Edits to a minibinder against a Chryseobacterium IPExxxVDY family protein

The target, an IPExxxVDY family protein or possibly one domain of it: MEDFYLSKKLDNDQIINTLSEVFSDLTVFYCDLNNDQPEKLNLDNPNHIIFNTQEDFGIQEFSFVISIYRTPDTYHEQRQLYLGKIFSDKYKIRTLVPFTKPDEPNEPYYDIVFENGKTYLTDDSDIDFSNKTGVIKILKEYDLPVIKFDEKAEFIDH

The starting binder, 75 residues long: GELFPVKKAVLNRFHQKGAKVDLEEMVERTEELLESLSLSDVKERIKKALMEEYGVEEPFANRIAVKFVMSLLFD

Predicted starting complex, target first:
């Protein structure tokens, strides 16, 4: 399961098209809790993945959330980073991805922000989710290792 | 494997903000509620429990509740 945050709302068709382009061997469905499951969704087919969205999440700068389910069981954090960069580059928007710094595994306030082809380590400790106040604090430009996934969303290890 | 990925990725940030959710209890409660309530009603019950019992802020509580139901249903 993957989570990442966008500075602007995208339509479901835009998200379907992007995910299908990136993971071309998967079939992508939109599903929310208030509606019936898509007619062609087959939970016995491991190539069927689903997503939903949330608007107006309590991070004002990054209030649109995409959640993806039924992806491979491993490398979820890396897949979030991979998708965050792709969506930022394709739509020319800012994306925010929850991040655990390898040398500070217990620190909960780090995120990666992608913007204009650049990658930033950021701090969200000032965010008040209930009042939708505070800002994401940019700490520094950050070097991520190269992250790649194949057309079935499996991690490519090099 | 009976617990879904939600407790690995999403709840770590939530737990580190000072609330410690009993994930196994929440899964059992969610499964019991799914026997008699709609998906939306189950989500609202779980959200309320997170807010009232664990002090989770509403935007996080709503998001975690959605993930609990989605993961049990689809993962």
């Amino acid at each position: 399961m993957e989570d990442f945050y966008l500075s602007k709302k995208l339509d479901n068709d835009q998200i379907i098209n992007t995910l299908s382009e990136v993971f071309s061997d998967l079939t992508v469905f939109y599903c929310d809790l208030n509606n019936d499951q898509p007619e062609k969704l087959n939970l016995d087919n491991p190539n069927h993945i689903i997503f939903n969205t949330q608007e107006d999440f309590g991070i004002q700068e990054f209030s649109f959330v995409i959640s993806i389910y039924r992806t491979p069981d491993t490398y979820h954090e890396q897949r979030q980073l991979y998708l965050g960069k792709i969506f930022s580059d394709k739509y020319k928007i800012r994306t925010l991805v929850p991040f655990t710094k390898p040398d500070e595994p217990n620190e909960p306030y780090y995120d990666i922000v992608f913007e204009n082809g650049k990658t930033y380590l950021t701090d969200d400790s000032d965010i008040d989710f209930s009042n939708k106040t505070g800002v994401i604090k940019i700490l520094k430009e950050y070097d991520l290792p190269v992250i790649k996934f194949d057309e079935k969303a499996e991690f490519i290890d090099h | 494997g009976e617990l879904f990925p939600v407790k690995k990725a999403v709840l770590n940030r939530f737990h580190q903000k000072g609330a410690k959710v009993d994930l196994e209890e929440m899964v059992e409660r969610t499964e019991e509620l799914l026997e008699s309530l709609s998906l939306s009603d189950v989500k609202e019950r779980i959200k309320k429990a997170l807010m009232e019992e664990y002090g989770v802020e509403e935007p996080f509580a709503n998001r975690i509740a959605v993930k609990f139901v989605m993961s049990l249903l689809f993962d």

At the site, the binder's helix 4 lay across the target's strands and neighboring loops, from F57 and F129, past the acidic D3, to a largely hydrophobic patch around C31, L33, I50 and Y69. Helix 3 met target L33 and N34, while helix 1 reached target M1, D111 and D124. All structures and binding outcomes here came from computation, and none was measured. Each mutant was made from the best design so far, the baseline, and compared with it.

Mutant 1. The edit was E to L at position 58, in helix 4, where the glutamate had no lasting contact with the target. Predicted affinity hardly moved, and the baseline stood. Leucine found no partner either, although binder N12 now rested against target P108.

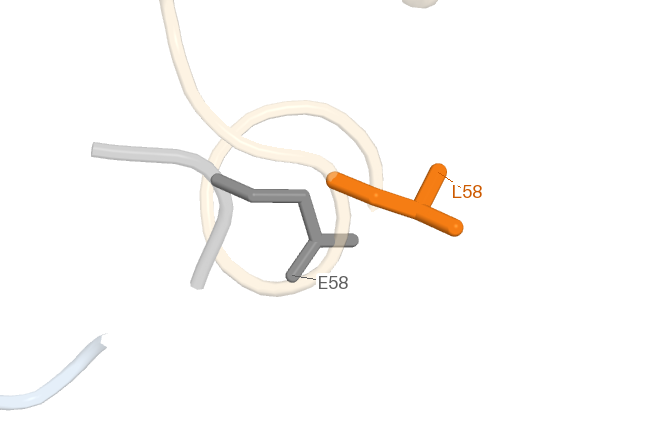
E to L at position 58, with the old side chain gray and the new one orange; target residues, blue in close-ups, are too distant to appear. Only one of the repeated predictions is pictured each time, with dashes for its possible hydrogen bonds; some don't hold up in repeat predictions, and the text doesn't count them.

Mutant 2. Next came F to W at position 74, in helix 4. The phenylalanine nestled among target C31, Q37, L43, I50 and R70, and its backbone hydrogen-bonded to R70. The mutant was comparable by the score and was set aside. Tryptophan kept all but the Q37 contact, suggesting that the pocket accepted a larger ring without rewarding it.

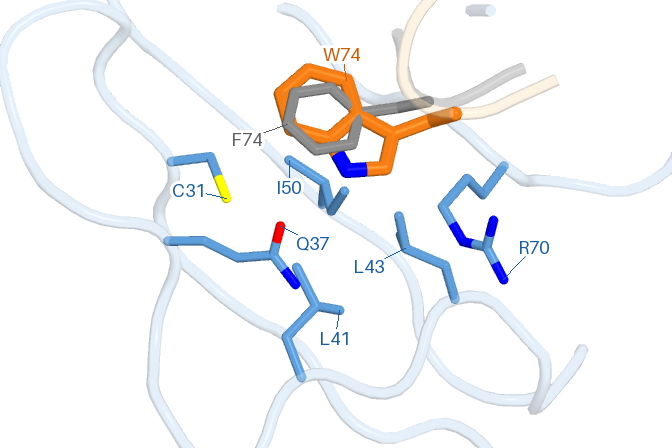
F to W at position 74, among target C31, Q37, L41, L43, I50 and R70.

Mutant 3. The edit was K to I at position 67, where the helix 4 lysine lay against target M1 and formed a salt bridge with target D3. Predicted affinity increased, making this the baseline. Isoleucine gave up the salt bridge and kept the M1 contact. A branched hydrocarbon may have suited the methionine better, particularly as binder R63 already offered D3 a positive charge.

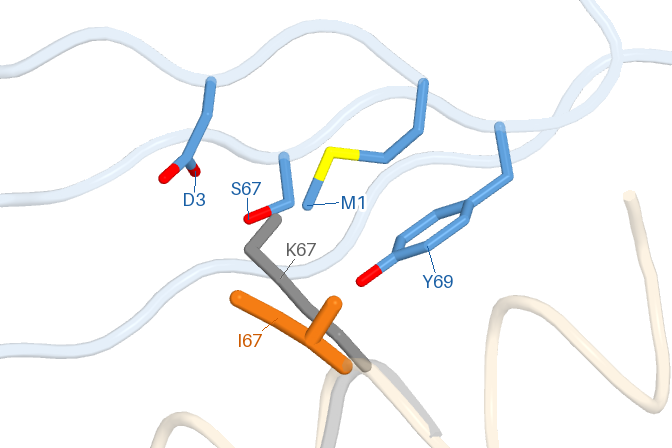
K to I at position 67, with target M1, D3, S67 and Y69.

Mutant 4. Three edits came together: E to R at position 57, in a loop, and N to L at position 62 and R to K at position 63, in helix 4. The glutamate hydrogen-bonded to target S130, and the asparagine grazed target Q54. The arginine paired with target D3, touched F57 and V65, and hydrogen-bonded to S67. Expected binding was similar, so none was kept. In a shifted pose, R57 still touched target S130, L62 leaned on target Q54, and K63 retained only target D3 and F57. New contacts from binder R13, S40 and K43 may have offset the lost hydrogen bonds.

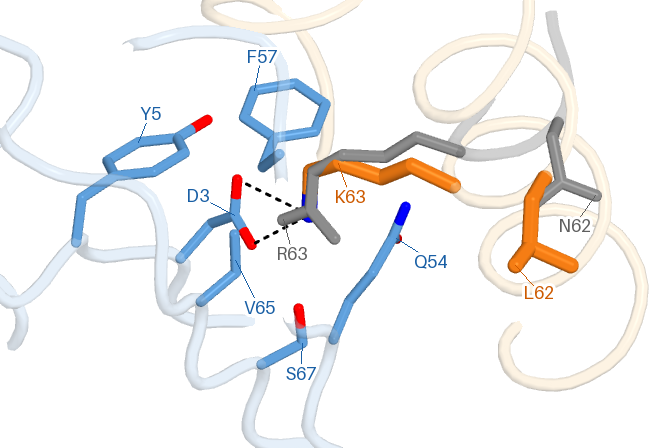
R to K at position 63 and N to L at position 62, with target D3, Q54, F57, V65 and S67.

Mutant 5. The edit was E to F at position 2, a loop residue with no regular target partner. Predicted affinity stayed level, and the baseline remained. The aromatic ring likewise found no surface to settle on.

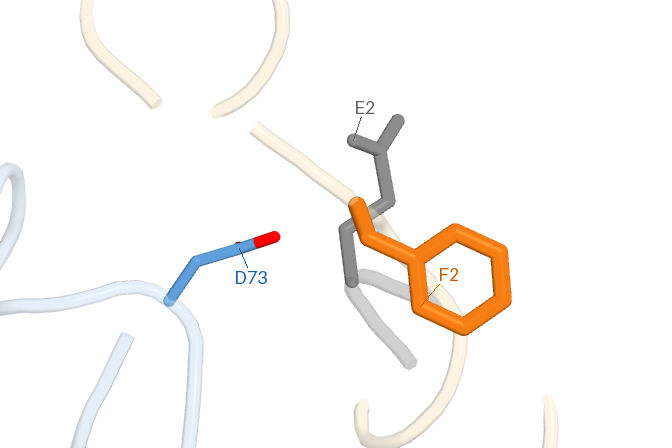
E to F at position 2, near target D73, with the old binder overlaid on the new pose.

Mutant 6. In helix 1, H to Q at position 15 replaced a histidine that did not consistently reach the target. The score rated the two designs about equal, and histidine stayed. Glutamine could donate and accept hydrogen bonds, but formed no stable ones across the interface.

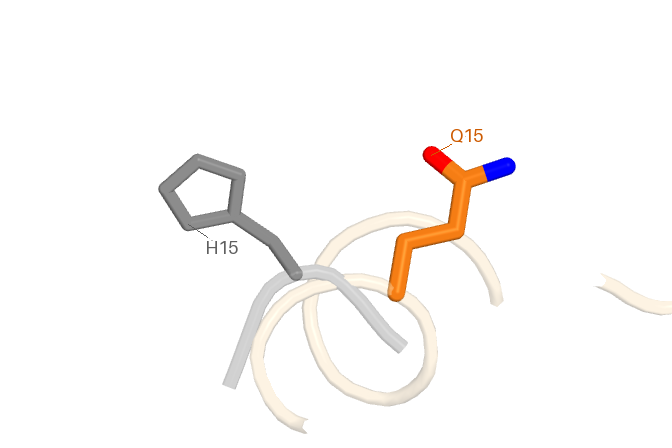
H to Q at position 15, with the old binder overlaid and no target residue near enough to draw.

Mutant 7. This combined Q to I at position 16, K to Y at position 43 and F to W at position 74. The helix 1 glutamine brushed target Y109, the helix 3 lysine lay on target L33, and the phenylalanine occupied its pocket. The combination was predicted to diminish binding and was dropped. I16 had no stable contact, Y43 stayed on target L33, and W74 exchanged target C31 for L41. The pose moved, and binder S40 lost its hydrogen bond to target N34. Tryptophan alone had been neutral on the earlier baseline, which cast suspicion on the other edits or on the combination.

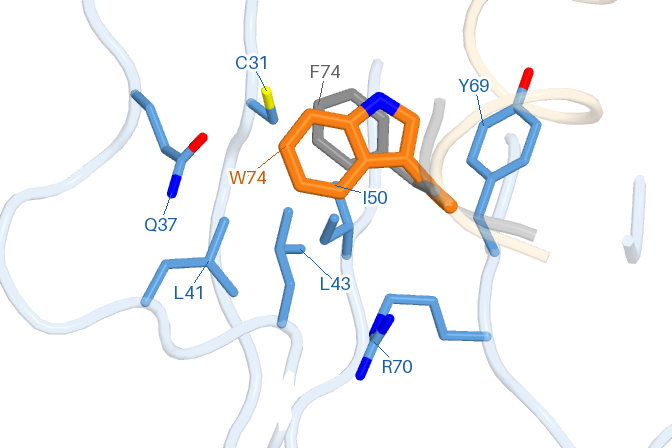
F to W at position 74, with target C31, Q37, L41, L43, I50, Y69 and R70.

Mutant 8. The edit was L to R at position 73, late in helix 4, where leucine only skimmed target L43. This mutant was superior by the score and became the baseline. Arginine hydrogen-bonded to target Q37, while binder F74 stopped packing against target R70. A polar residue probably suited this edge of the site better than a poorly buried leucine, whether or not the new bond itself mattered.

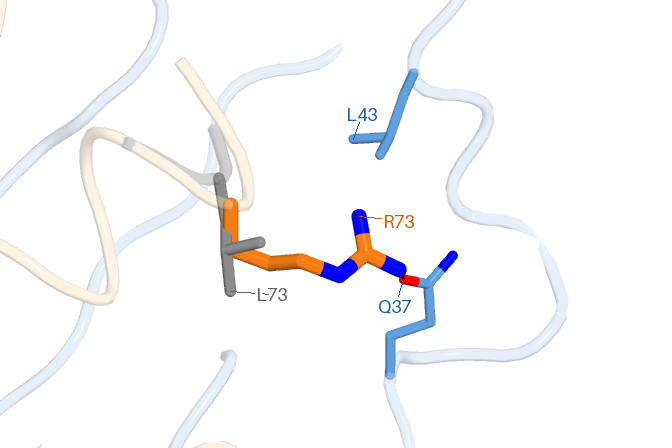
L to R at position 73, beside target Q37 and L43.

Mutant 9. The edits were A to V at position 9, K to W at position 17 and M to Q at position 70. Neither helix 1 residue had a steady partner, while the helix 4 methionine covered target C31, L33 and Y69. Predicted affinity decreased, and the baseline held. As the pose shifted, V9 met target D3, W17 grazed target S130, and Q70 lost target C31. A polar amide on a hydrophobic patch was a plausible cost, but no edit was tested alone.

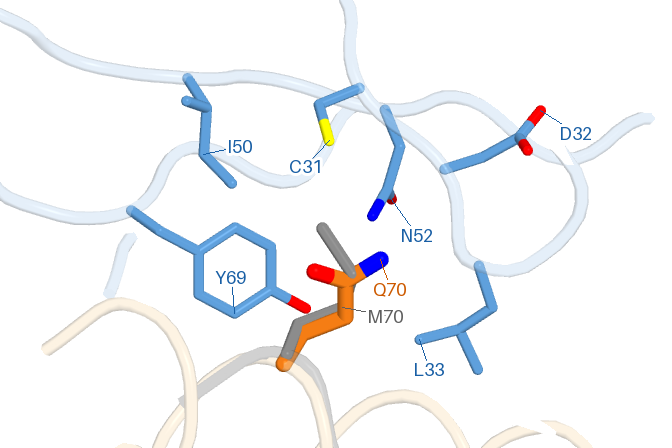
M to Q at position 70, with target C31, L33, I50, N52 and Y69.

Mutant 10. The edit was K to T at position 8, a helix 1 lysine without a persistent target contact. Binding was expected to be much the same, and the edit was left behind. Threonine was equally unengaged, so the charge there seemed dispensable.

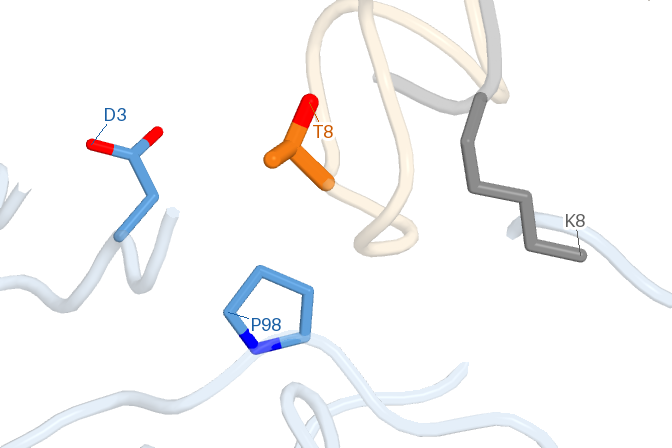
K to T at position 8, with target D3 and P98 and the old binder overlaid.

Mutant 11. In helix 4, V to S at position 66 replaced a valine resting on target L33. Predicted affinity was essentially unchanged, and valine was retained. The smaller serine scarcely reached L33, perhaps at little cost because other binder residues also covered that leucine.

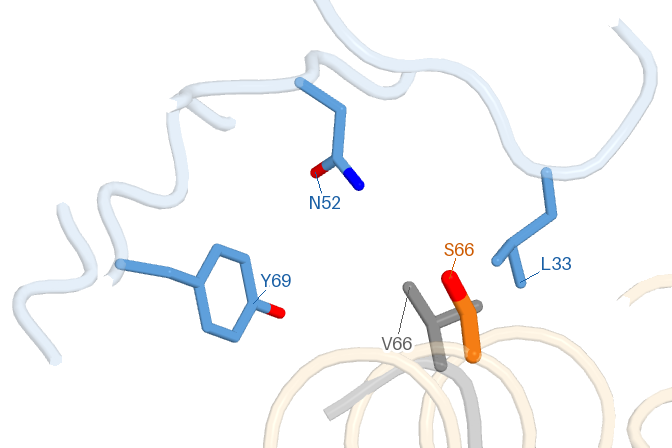
V to S at position 66, near target L33, N52 and Y69.

Mutant 12. The edits were F to K at position 4, in the opening loop, and V to S at position 6 and K to S at position 7, in helix 1. None of the old residues engaged the target steadily. Predicted affinity increased greatly, and all three entered the baseline. In a new pose, K4 formed a salt bridge with target D73, S6 hydrogen-bonded to the backbone of target M1 and touched H76, and S7 brushed target M1. Binder V10 gained target M1 and D3, and binder R13 gained target P98, while binder R63 and V69 let go of target Q54 and L33, respectively. The polar contacts may have helped helix 1 sit closer, though the credit belonged to the group.

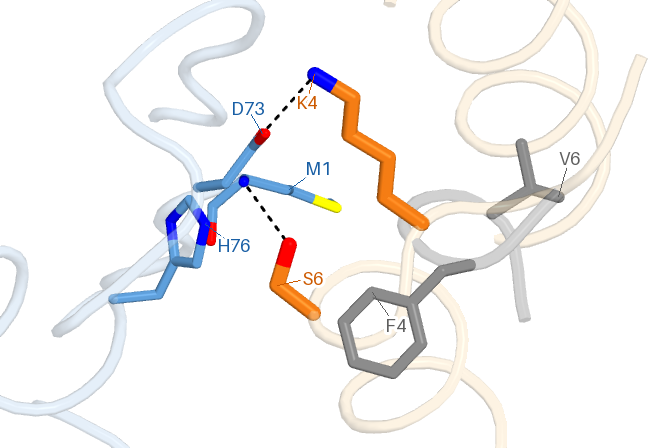
V to S at position 6 and F to K at position 4, with target M1, D73 and H76 and the old binder overlaid.

Mutant 13. The edit was R to S at position 73, where arginine hydrogen-bonded to target Q37. The two designs were about even by the score, so arginine stayed. Serine only grazed target L43, and binder L39 and R63 lost contact with target D36 and V65, respectively. The earlier gain at this position therefore probably owed more to removing leucine than to bonding with Q37.

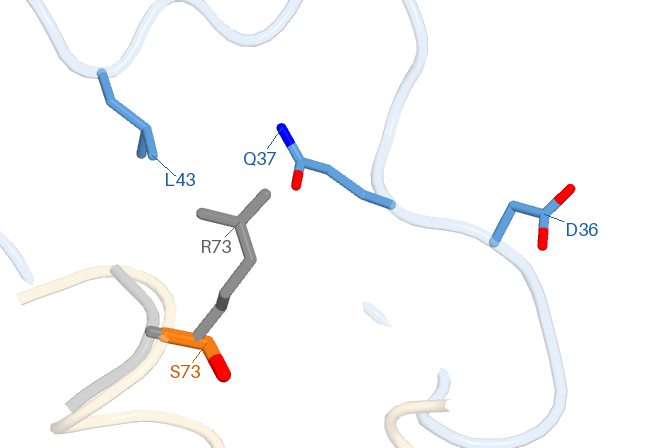
R to S at position 73, with target D36, Q37 and L43.

Mutant 14. This joined V to N at position 10, K to L at position 17 and V to E at position 66. Binder V10 sat on target M1 and D3, and binder V66 on target L33. By now the lysine formed a salt bridge with target D124, hydrogen-bonded to the P108 backbone, and lay against P108 and F129. The mutant was expected to be a far weaker binder and was discarded. N10 made only glancing contacts, L17 had no stable partner, and E66 hydrogen-bonded to target N52. Lost packing, a lost salt bridge and an added acid facing an acidic target could each have contributed.

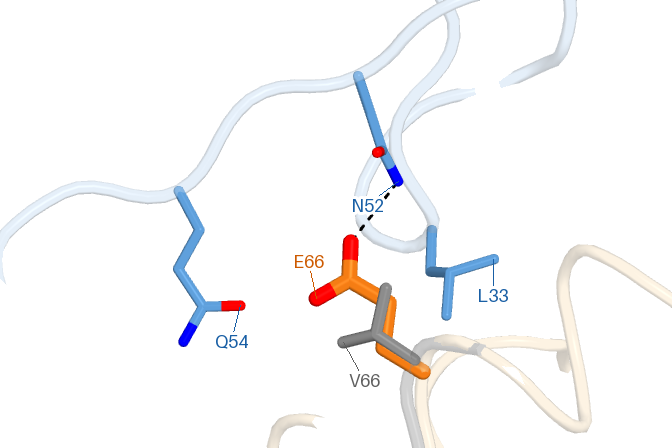
V to E at position 66, with target L33, N52 and Q54.

Mutant 15. The edit was S to M at position 7, where serine lightly touched target M1. The result was inferior by the score, and serine was kept. Methionine settled against target M1 and Y69, while binder K17 gained target Y109 but lost its hydrogen bond to the target P108 backbone. A long side chain here may have nudged helix 1 out of place, which would also fit the earlier gain when lysine was among the residues replaced.

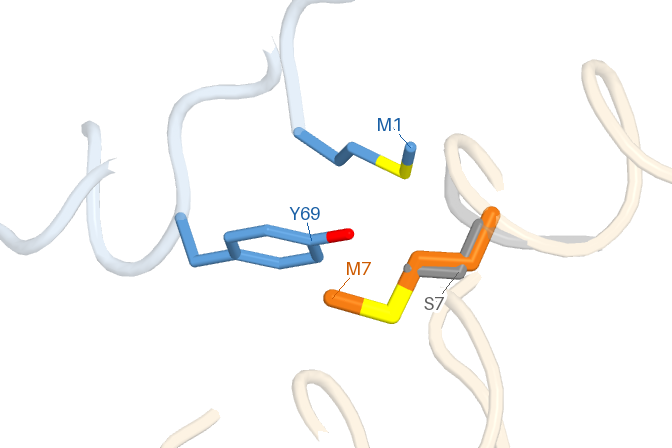
S to M at position 7, beside target M1 and Y69.

Mutant 16. The edit was M to Y at position 70, where methionine now spanned target C31, L33, I50, N52 and Y69. Predicted affinity held steady, and the baseline stood. Tyrosine kept those contacts and hydrogen-bonded to the target backbone at C31 and L33. Binder L39 and S40 lost backbone hydrogen bonds of their own, so gains and losses may have cancelled.

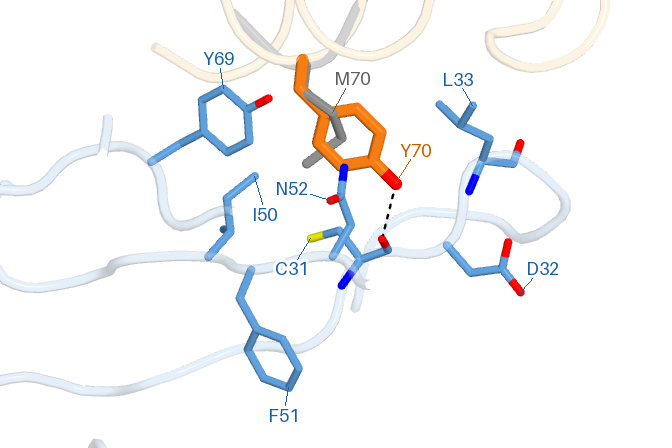
M to Y at position 70, among target C31, L33, I50, N52 and Y69.

Mutant 17. With R to K at position 73, the arginine bonded to target Q37 gave way to another positive residue. No real change in binding was predicted, and arginine remained. Lysine merely skirted target D36, Q37 and L43, again suggesting that polarity mattered more here than a particular bond.

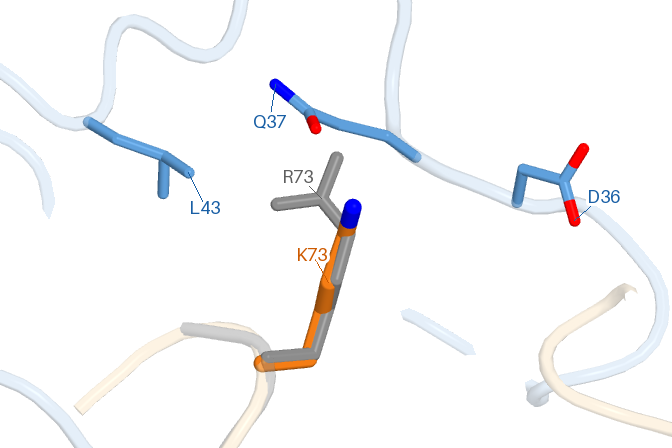
R to K at position 73, with target D36, Q37 and L43.

The best design overall was mutant 12, carrying K4, S6, S7, I67 and R73. It was expected to be a far stronger binder than the start, and its interface was predicted with confidence.

Its sequence: GELKPSSKAVLNRFHQKGAKVDLEEMVERTEELLESLSLSDVKERIKKALMEEYGVEEPFANRIAVIFVMSLRFD

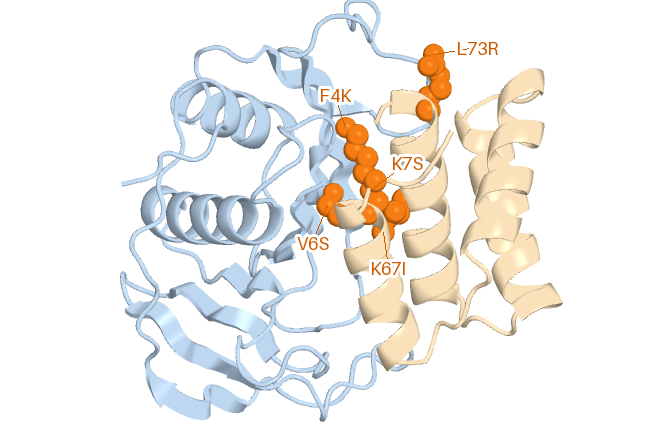
The whole final complex, with the target pale blue, the binder pale orange and side chains that differ from the start as orange spheres.

So what did this target want? The predictions favored a hydrophobic face on binder helix 4: F60 against target F57 and F129, I67 against target M1, and large residues at 70 and 74 around target C31 and I50, with tyrosine and tryptophan tolerated, respectively. Binder L39, K43 and V66 helped cover target L33. Around that core, the favored design met the target's acids with positive charges, pairing binder K4 with D73, R63 with D3, R13 with D111 and D124, and K17 with D124. It also had small polar residues at 6 and 7, valine at 10 and a polar residue at 73.

The predictions argued against a long side chain at position 7, even one that added contacts, and against lysine at 67 or leucine at 73. On the less certain evidence of grouped edits, they also disfavored amides at 10 or 70, an acid at 66, hydrophobic residues at 16 or 17, and tyrosine at 43. Single edits at positions that stayed out of contact made little predicted difference.